The starting design is a nanobody against the small ribosomal subunit protein uS19 of Nanoarchaeum equitans, and it sits on a mostly helical face of that target. All structures and binding outcomes here are computed by a predictive model, not measured.

Target sequence: MIFSTMAKEFRYKGYTLQELEQMSLEELAKIMPARQRRTLLRRLKFGWSDQQKKLFKKILLAKEGKYKKPIKTHARNTIILPFMVGVTVHVYNGKEYVPVQIKPEMIGHYLGEFSFTTKRPKHSAPGIGATRSSAHVSKK

Starting design: EVQLVESGGGLVQPGRSLTLSCAASGFRISNSVMGWYRQAPGKQRELVAAIFDTVTFYADSVKGRFTISRDNAKNSIYLQMNSLRPEDTALYYCAAVGGGRTADYWGQGTQVTVSS

A model of the two together, with the target as the first chain:
Amino acid sequence: MIFSTMAKEFRYKGYTLQELEQMSLEELAKIMPARQRRTLLRRLKFGWSDQQKKLFKKILLAKEGKYKKPIKTHARNTIILPFMVGVTVHVYNGKEYVPVQIKPEMIGHYLGEFSFTTKRPKHSAPGIGATRSSAHVSKK
Amino acid sequence: EVQLVESGGGLVQPGRSLTLSCAASGFRISNSVMGWYRQAPGKQRELVAAIFDTVTFYADSVKGRFTISRDNAKNSIYLQMNSLRPEDTALYYCAAVGGGRTADYWGQGTQVTVSS
Repeated sequence: MIFSTMAKEFRYKGYTLQELEQMSLEELAKIMPARQRRTLLRRLKFGWSDQQKKLFKKILLAKEGKYKKPIKTHARNTIILPFMVGVTVHVYNGKEYVPVQIKPEMIGHYLGEFSFTTKRPKHSAPGIGATRSSAHVSKK
Repeated sequence: EVQLVESGGGLVQPGRSLTLSCAASGFRISNSVMGWYRQAPGKQRELVAAIFDTVTFYADSVKGRFTISRDNAKNSIYLQMNSLRPEDTALYYCAAVGGGRTADYWGQGTQVTVSS
């Protein structure tokens, strides 16, 4: 067995995860939807919120094995970036913290999209199903 | 084809300053978590400072004395080391590492020696 993990070839707009990791943040923003692009470019120019800075520091520590507690955050409006993949973040949903394991397919989404409330929608409008976590991964 | 090349190490007296540089090629550092690590003889390698965009982290042992920074135009990061102490003596590495990366990248290291 050469590798323990069968790689699913994740691609975002035709780019592999490795290619996304090698882009600048400005280049990455240009391939995102217009709303995310404007938001990310604004963060690059004016900086991150205090909540986002705290979140990023905890993620940095966790990647080094130096943050042993659950990462908890209220920063639901954070766009998921490649450096966050592989970290579990507990995201507040208005009542409780929901663990979100960040996967490559979540890049470009807002963090709060994966922190569900106490009730899942059923029989929502056609074409917009909320039947699965990671809803954008299941969109085809 | 990814390379990280450190420079700026040397022999200095206690209380003096050094600036370490790390030039990256083969990727853009602005989307990466970049870090300075150090390893003293007989010790485990430790994280000294990390940066993502404008967000920084420092080990307690260097907080207030060391400053990490980046220059996206030069695709480089720096470590300004002030008030150097003998216990700062180590091989200093530039790195793009951490959980979730598809591959870790390390420089070869630059030696910093602080002694009278």

Numbering runs sequentially along each chain and follows no antibody scheme. The binder's CDR1 lies along target residues 20 to 25, with Ser30 and Asn31 hydrogen bonding to their backbone. In CDR2, Phe52 rests on a hydrophobic patch of target Leu25, Phe56, Leu81 and Phe83, while Asp53 bonds to target Trp48. CDR3 reaches target Glu21 and Lys63, and framework residues Tyr37 and Leu47 meet target Glu64.

## Mutant 1: F57I and V97F

With F57I in CDR2 and V97F in CDR3, the nanobody is predicted to bind far better. Binder Phe57 touches only target Leu61, whereas Ile57 lies against Lys57, Leu60 and Leu61, suggesting that a branched aliphatic chain fits this helix more closely. Binder Phe97 leans on target Glu64, which valine only grazes. Neither swap is tested alone, and both enter the working design.

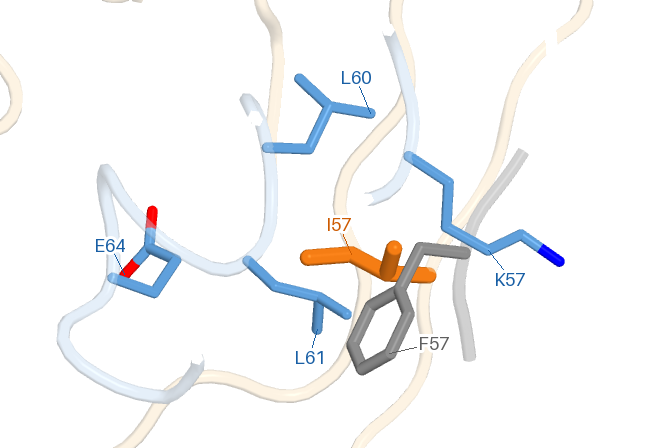
F57I with target Lys57, Leu60, Leu61 and Glu64, the old side chain in gray, the new in orange and target residues in blue. In every panel, a dashed line is a polar contact in that particular model; the text counts only contacts that most of the models share.

## Mutant 2: R28T and G99S

R28T in CDR1 and G99S in CDR3 leave predicted binding about the same. Binder Thr28 still bonds to target Gln22 and touches Ser24, but loses Met23. Binder Ser99 adds a side-chain hydrogen bond to target Glu21. A gain and a loss may cancel, and the working design stays as it is.

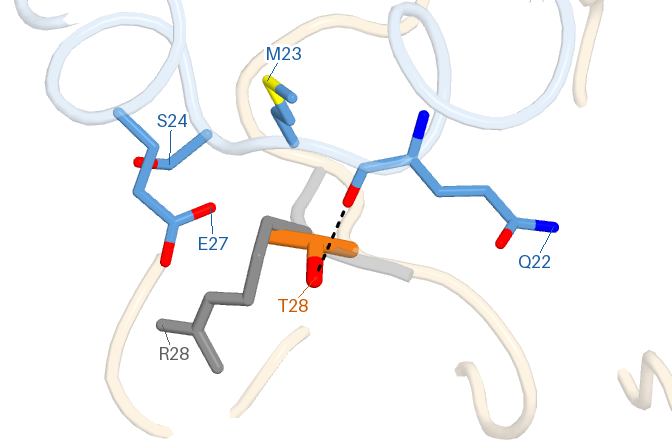
R28T beside target Gln22, Met23, Ser24 and Glu27.

## Mutant 3: S30T and D53L

This mutant, with S30T in CDR1 and D53L in CDR2, is predicted to bind far worse. Two hydrogen bonds disappear: binder Ser30 to the backbone of target Leu25, and binder Asp53 to target Trp48. The new leucine touches target Leu25, Trp48 and Phe56, but nonpolar contact apparently cannot make up for the losses.

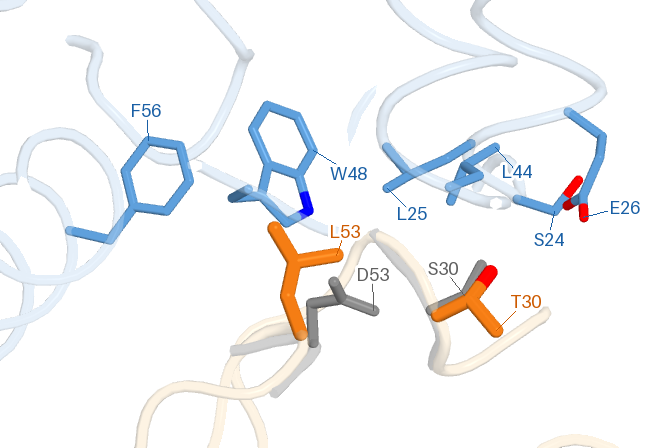
S30T and D53L with target Ser24, Leu25, Trp48 and Phe56.

## Mutant 4: F52V and D53M

Predicted binding is far worse after the CDR2 swaps F52V and D53M. Binder Phe52 spans target Leu25, Phe56, Leu60, Leu81 and Phe83, while the smaller valine reaches only Leu60 and Phe83. Binder Met53 lies against target Trp48 without aspartate's hydrogen bond. Either loss could be responsible.

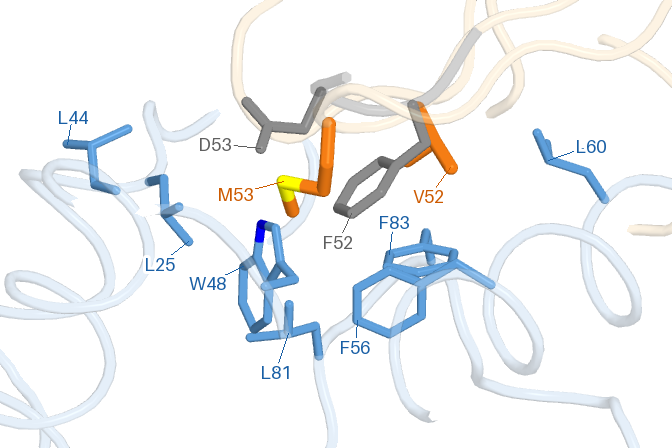
F52V and D53M among target Leu25, Trp48, Phe56, Leu60, Leu81 and Phe83.

## Mutant 5: T56W

T56W in CDR2 makes little difference to predicted binding. Threonine only brushes target Lys57, and even tryptophan's large ring merely skims Lys57 and Leu60. The position seems to lie at the edge of the interface, and the swap is not kept.

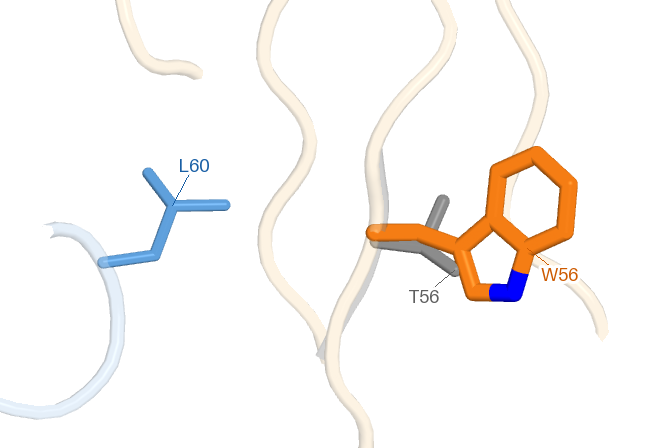
T56W near target Leu60.

## Mutant 6: R28Y and A103P

Combining R28Y in CDR1 with A103P in CDR3 gives slightly worse predicted binding. Binder Tyr28 keeps arginine's contacts, and position 103 has no stable contact before or after. Elsewhere, binder Tyr37 and Phe97 stop pressing against target Glu64, which may account for the small decline.

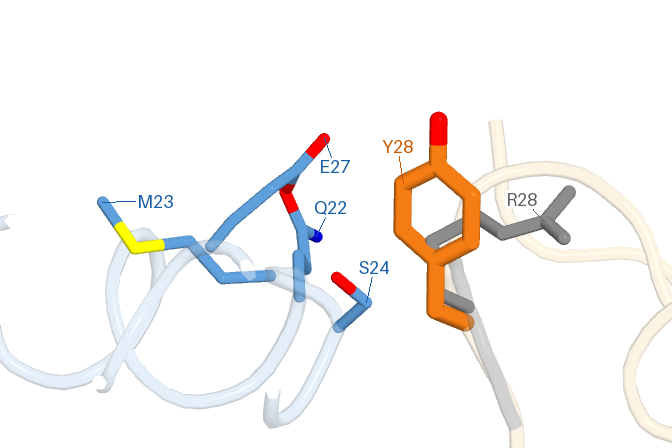
R28Y beside target Gln22, Met23, Ser24 and Glu27.

## Mutant 7: G99S

On its own, G99S is predicted to bind slightly better. Binder Ser99 retains glycine's backbone hydrogen bond to target Glu21, adds one from its side chain and touches target Val85. A hydroxyl is a natural donor to a carboxylate, which plausibly explains the gain. Ser99 joins the working design.

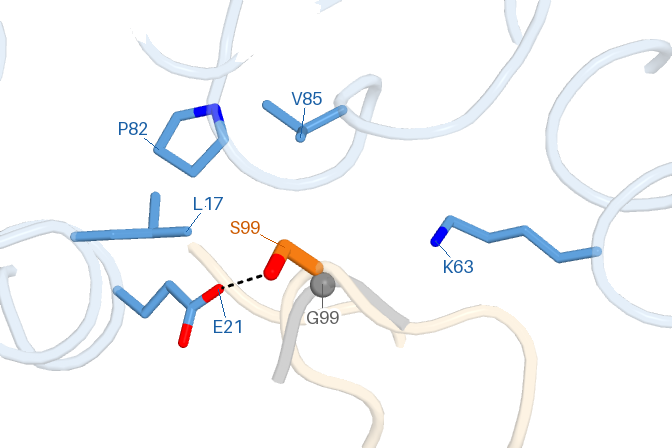
G99S with target Leu17, Glu21, Lys63, Pro82 and Val85.

## Mutant 8: S32R and A103P

S32R in CDR1, paired with A103P in CDR3, improves predicted binding. Binder Ser32 hardly reaches target Glu21, but the longer arginine lies against it and bonds to its backbone. A positive charge should also suit this acidic neighbor. Binder Pro103 makes no lasting contact, though it might stiffen the loop, so the credit cannot be divided. Both swaps are carried forward.

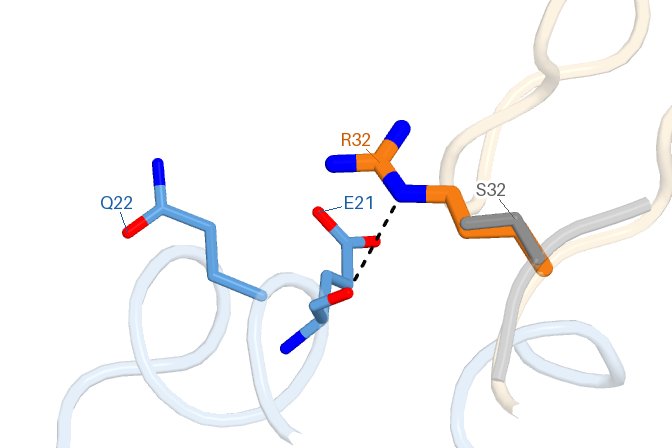
S32R beside target Glu21 and Gln22.

## Mutant 9: S30Q and D53G

With S30Q in CDR1 and D53G in CDR2, the design is predicted to bind far worse. It can no longer be placed reliably on the target, so its new contacts cannot be read. As in mutant 3, the short side chains that bond to target Leu25 and Trp48 are both replaced, suggesting that at least one helps anchor the binder.

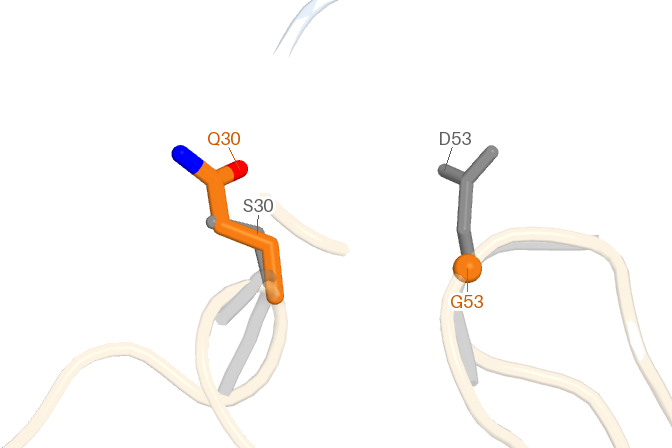
S30Q and D53G, with the old binder laid onto the new pose and no target residue close enough to draw.

## Mutant 10: V55A

The single CDR2 swap V55A worsens predicted binding. Valine touches target Lys53, Phe56 and Lys57, while alanine keeps only Phe56. Lysine has a long nonpolar stem below its charge, and valine's two methyl groups probably supply the reach to cover those stems.

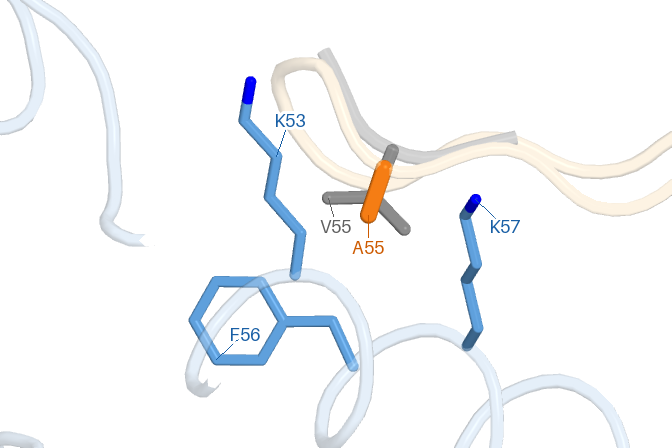
V55A against target Lys53, Phe56 and Lys57.

## Mutant 11: R28T and S99A

R28T in CDR1 and S99A in CDR3 yield a mutant predicted to bind worse. Binder Thr28 touches target Ser24 but loses Met23 and the bond to Gln22. Lacking a hydroxyl, binder Ala99 gives up the side-chain bond to target Glu21, and it also leaves Val85. Both swaps may contribute.

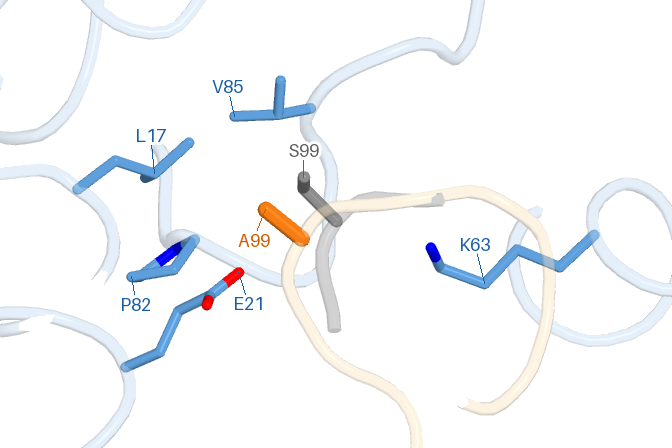
S99A with target Leu17, Glu21 and Val85.

## Mutant 12: I57Y and S99G

Predicted binding falls when I57Y in CDR2 accompanies S99G in CDR3. Like the original phenylalanine, binder Tyr57 touches target Leu61 but misses Lys57 and Leu60. Returning to glycine also undoes the slight gain of mutant 7, so tyrosine's share of the decline is uncertain.

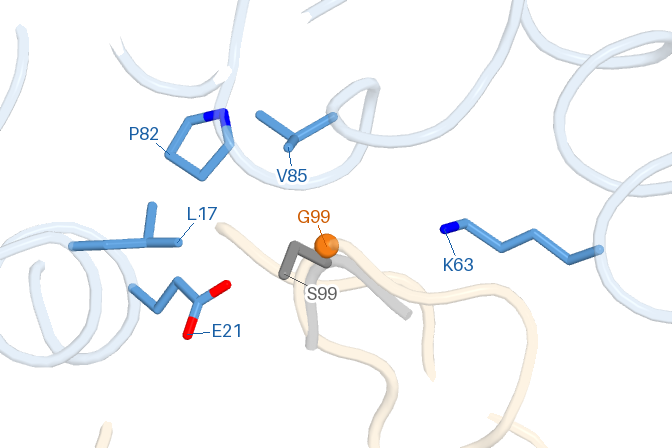
S99G with target Leu17, Glu21 and Val85.

## Mutant 13: F52Y and G100E

The mutant with F52Y in CDR2 and G100E in CDR3 is predicted to bind about as well as the working design. Binder Tyr52 covers the same hydrophobic patch as phenylalanine. Binder residue 100 bonds to target Lys63 through its backbone, which glutamate preserves. Both swaps appear tolerated, but neither is adopted.

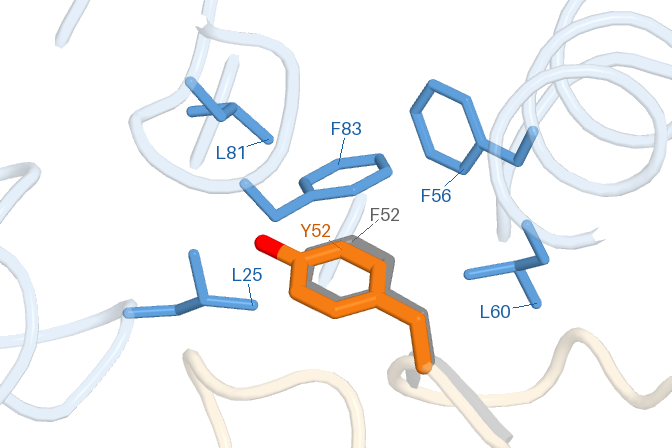
F52Y among target Leu25, Phe56, Leu60, Leu81 and Phe83.

## Mutant 14: T56D

After T56D in CDR2, predicted binding is essentially unchanged. An aspartate could in principle pair with target Lys57, but it only grazes that residue, as threonine does, and no salt bridge forms.

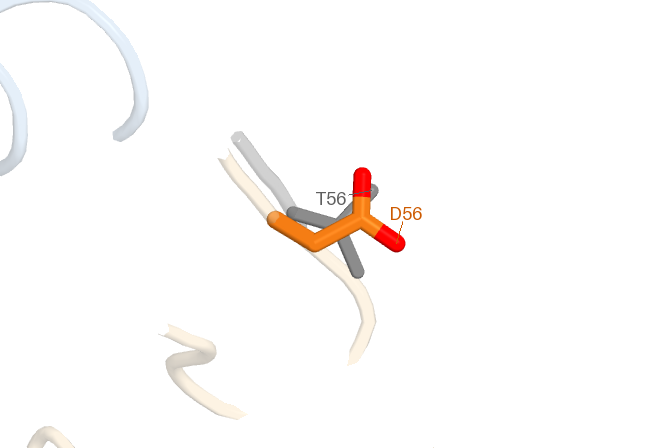
T56D, with no target residue close enough to draw.

## Mutant 15: T54G and I57R

The CDR2 pair T54G and I57R is predicted to bind worse. Glycine removes a faint contact with target Trp48 and may loosen the loop. Binder Arg57 keeps target Leu61 but loses Lys57 and Leu60, again suggesting that isoleucine fits this helix better.

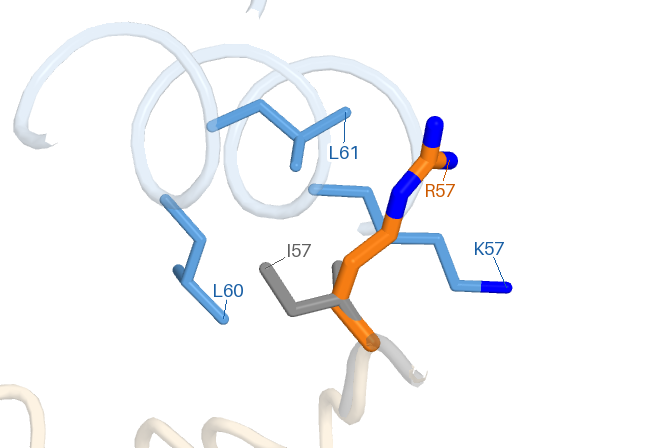
I57R against target Lys57, Leu60 and Leu61.

## Mutant 16: T56E

T56E has no appreciable effect on predicted binding. Although longer than aspartate, glutamate still makes only glancing contact with target Lys57. Neither bulk nor negative charge helps at this CDR2 position, so threonine stays.

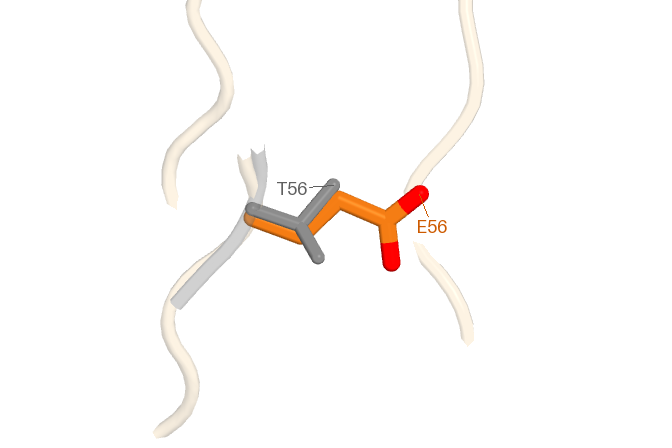
T56E, with no target residue near enough to show.

## Mutant 17: I51L

Predicted binding holds steady with I51L in CDR2. Both isomers scarcely reach target Leu60, so moving the branch point probably changes little that the target encounters. The working design keeps isoleucine.

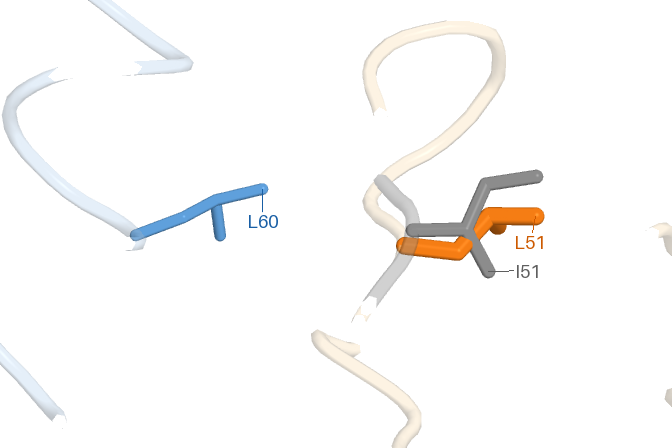
I51L near target Leu60.

## Mutant 18: F27D and F52V

Together, F27D in CDR1 and F52V in CDR2 make predicted binding far worse, and no dependable pose emerges. The binder loses one ring that rests on target Gln22 and another that covers the hydrophobic patch. Val52 also appears in mutant 4, which casts suspicion on it, although it is never tested alone.

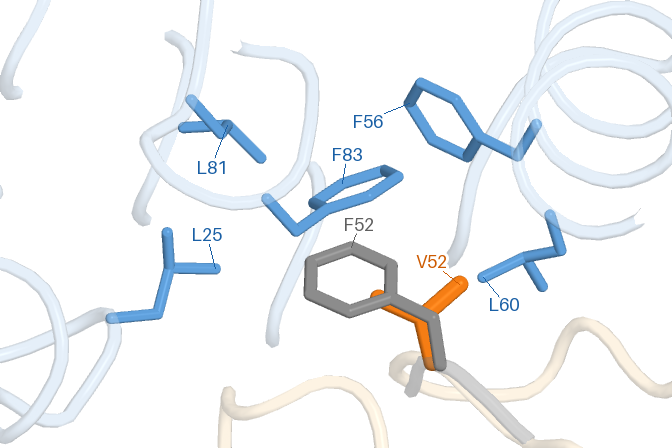
F52V with target Leu25, Phe56, Leu60, Leu81 and Phe83.

## Mutant 19: R28Y and I57Y

With R28Y in CDR1 and I57Y in CDR2, the nanobody is predicted to bind worse. Binder Tyr28 still touches target Met23 and Ser24, but this time loses the backbone bond to Gln22. Binder Tyr57 again misses target Lys57 and Leu60. A new bond from binder Tyr105 to target Gln22 apparently does not compensate.

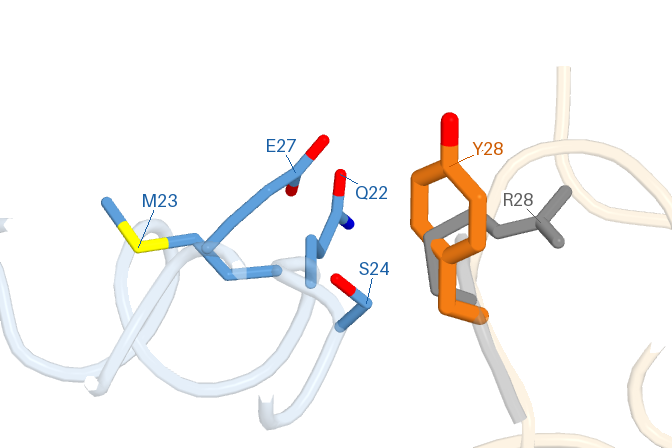
R28Y beside target Gln22, Met23, Ser24 and Glu27.

## The resulting design

The best design is mutant 8, which carries S32R, F57I, V97F, G99S and A103P and is predicted to bind far better than the start, with a confidently modelled interface.

Final sequence: EVQLVESGGGLVQPGRSLTLSCAASGFRISNRVMGWYRQAPGKQRELVAAIFDTVTIYADSVKGRFTISRDNAKNSIYLQMNSLRPEDTALYYCAAFGSGRTPDYWGQGTQVTVSS

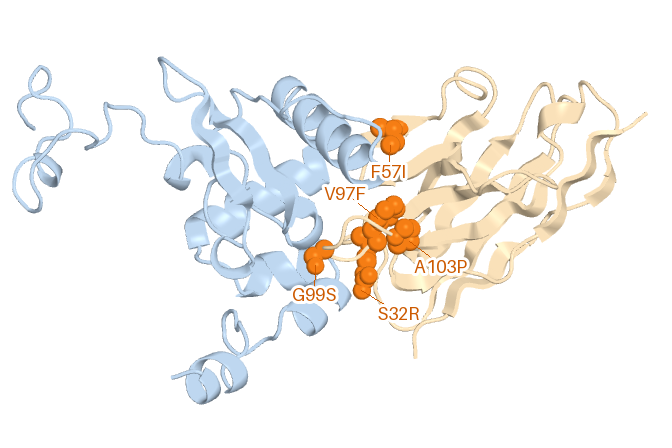
The whole final complex, with the target pale blue, the binder pale orange and side chains that differ from the start as orange spheres.

## What this target wants

The predictions favor a hydrophobic center in CDR2: phenylalanine or tyrosine at 52 over the patch around target Phe56 and Phe83, with Val55 and Ile57 along the helix from target Lys53 to Leu61. Around it they favor hydrogen bonds, from the short binder residues Ser30 and Asp53 to target Leu25 and Trp48, and from binder Arg32 and Ser99 to target Glu21. Binder Arg28 lies along target Gln22 to Ser24, and binder Phe97 rests on target Lys63 in the final model.

The changes to avoid are shrinking binder residue 52 or 55, placing an aromatic ring or arginine at 57, and replacing Ser30 and Asp53 together. The swaps tried at binder positions 51 and 56 offer no predicted gain. Of the favored residues, only Val55 and Ser99 are supported by single swaps; the other preferences are inferred from pairs.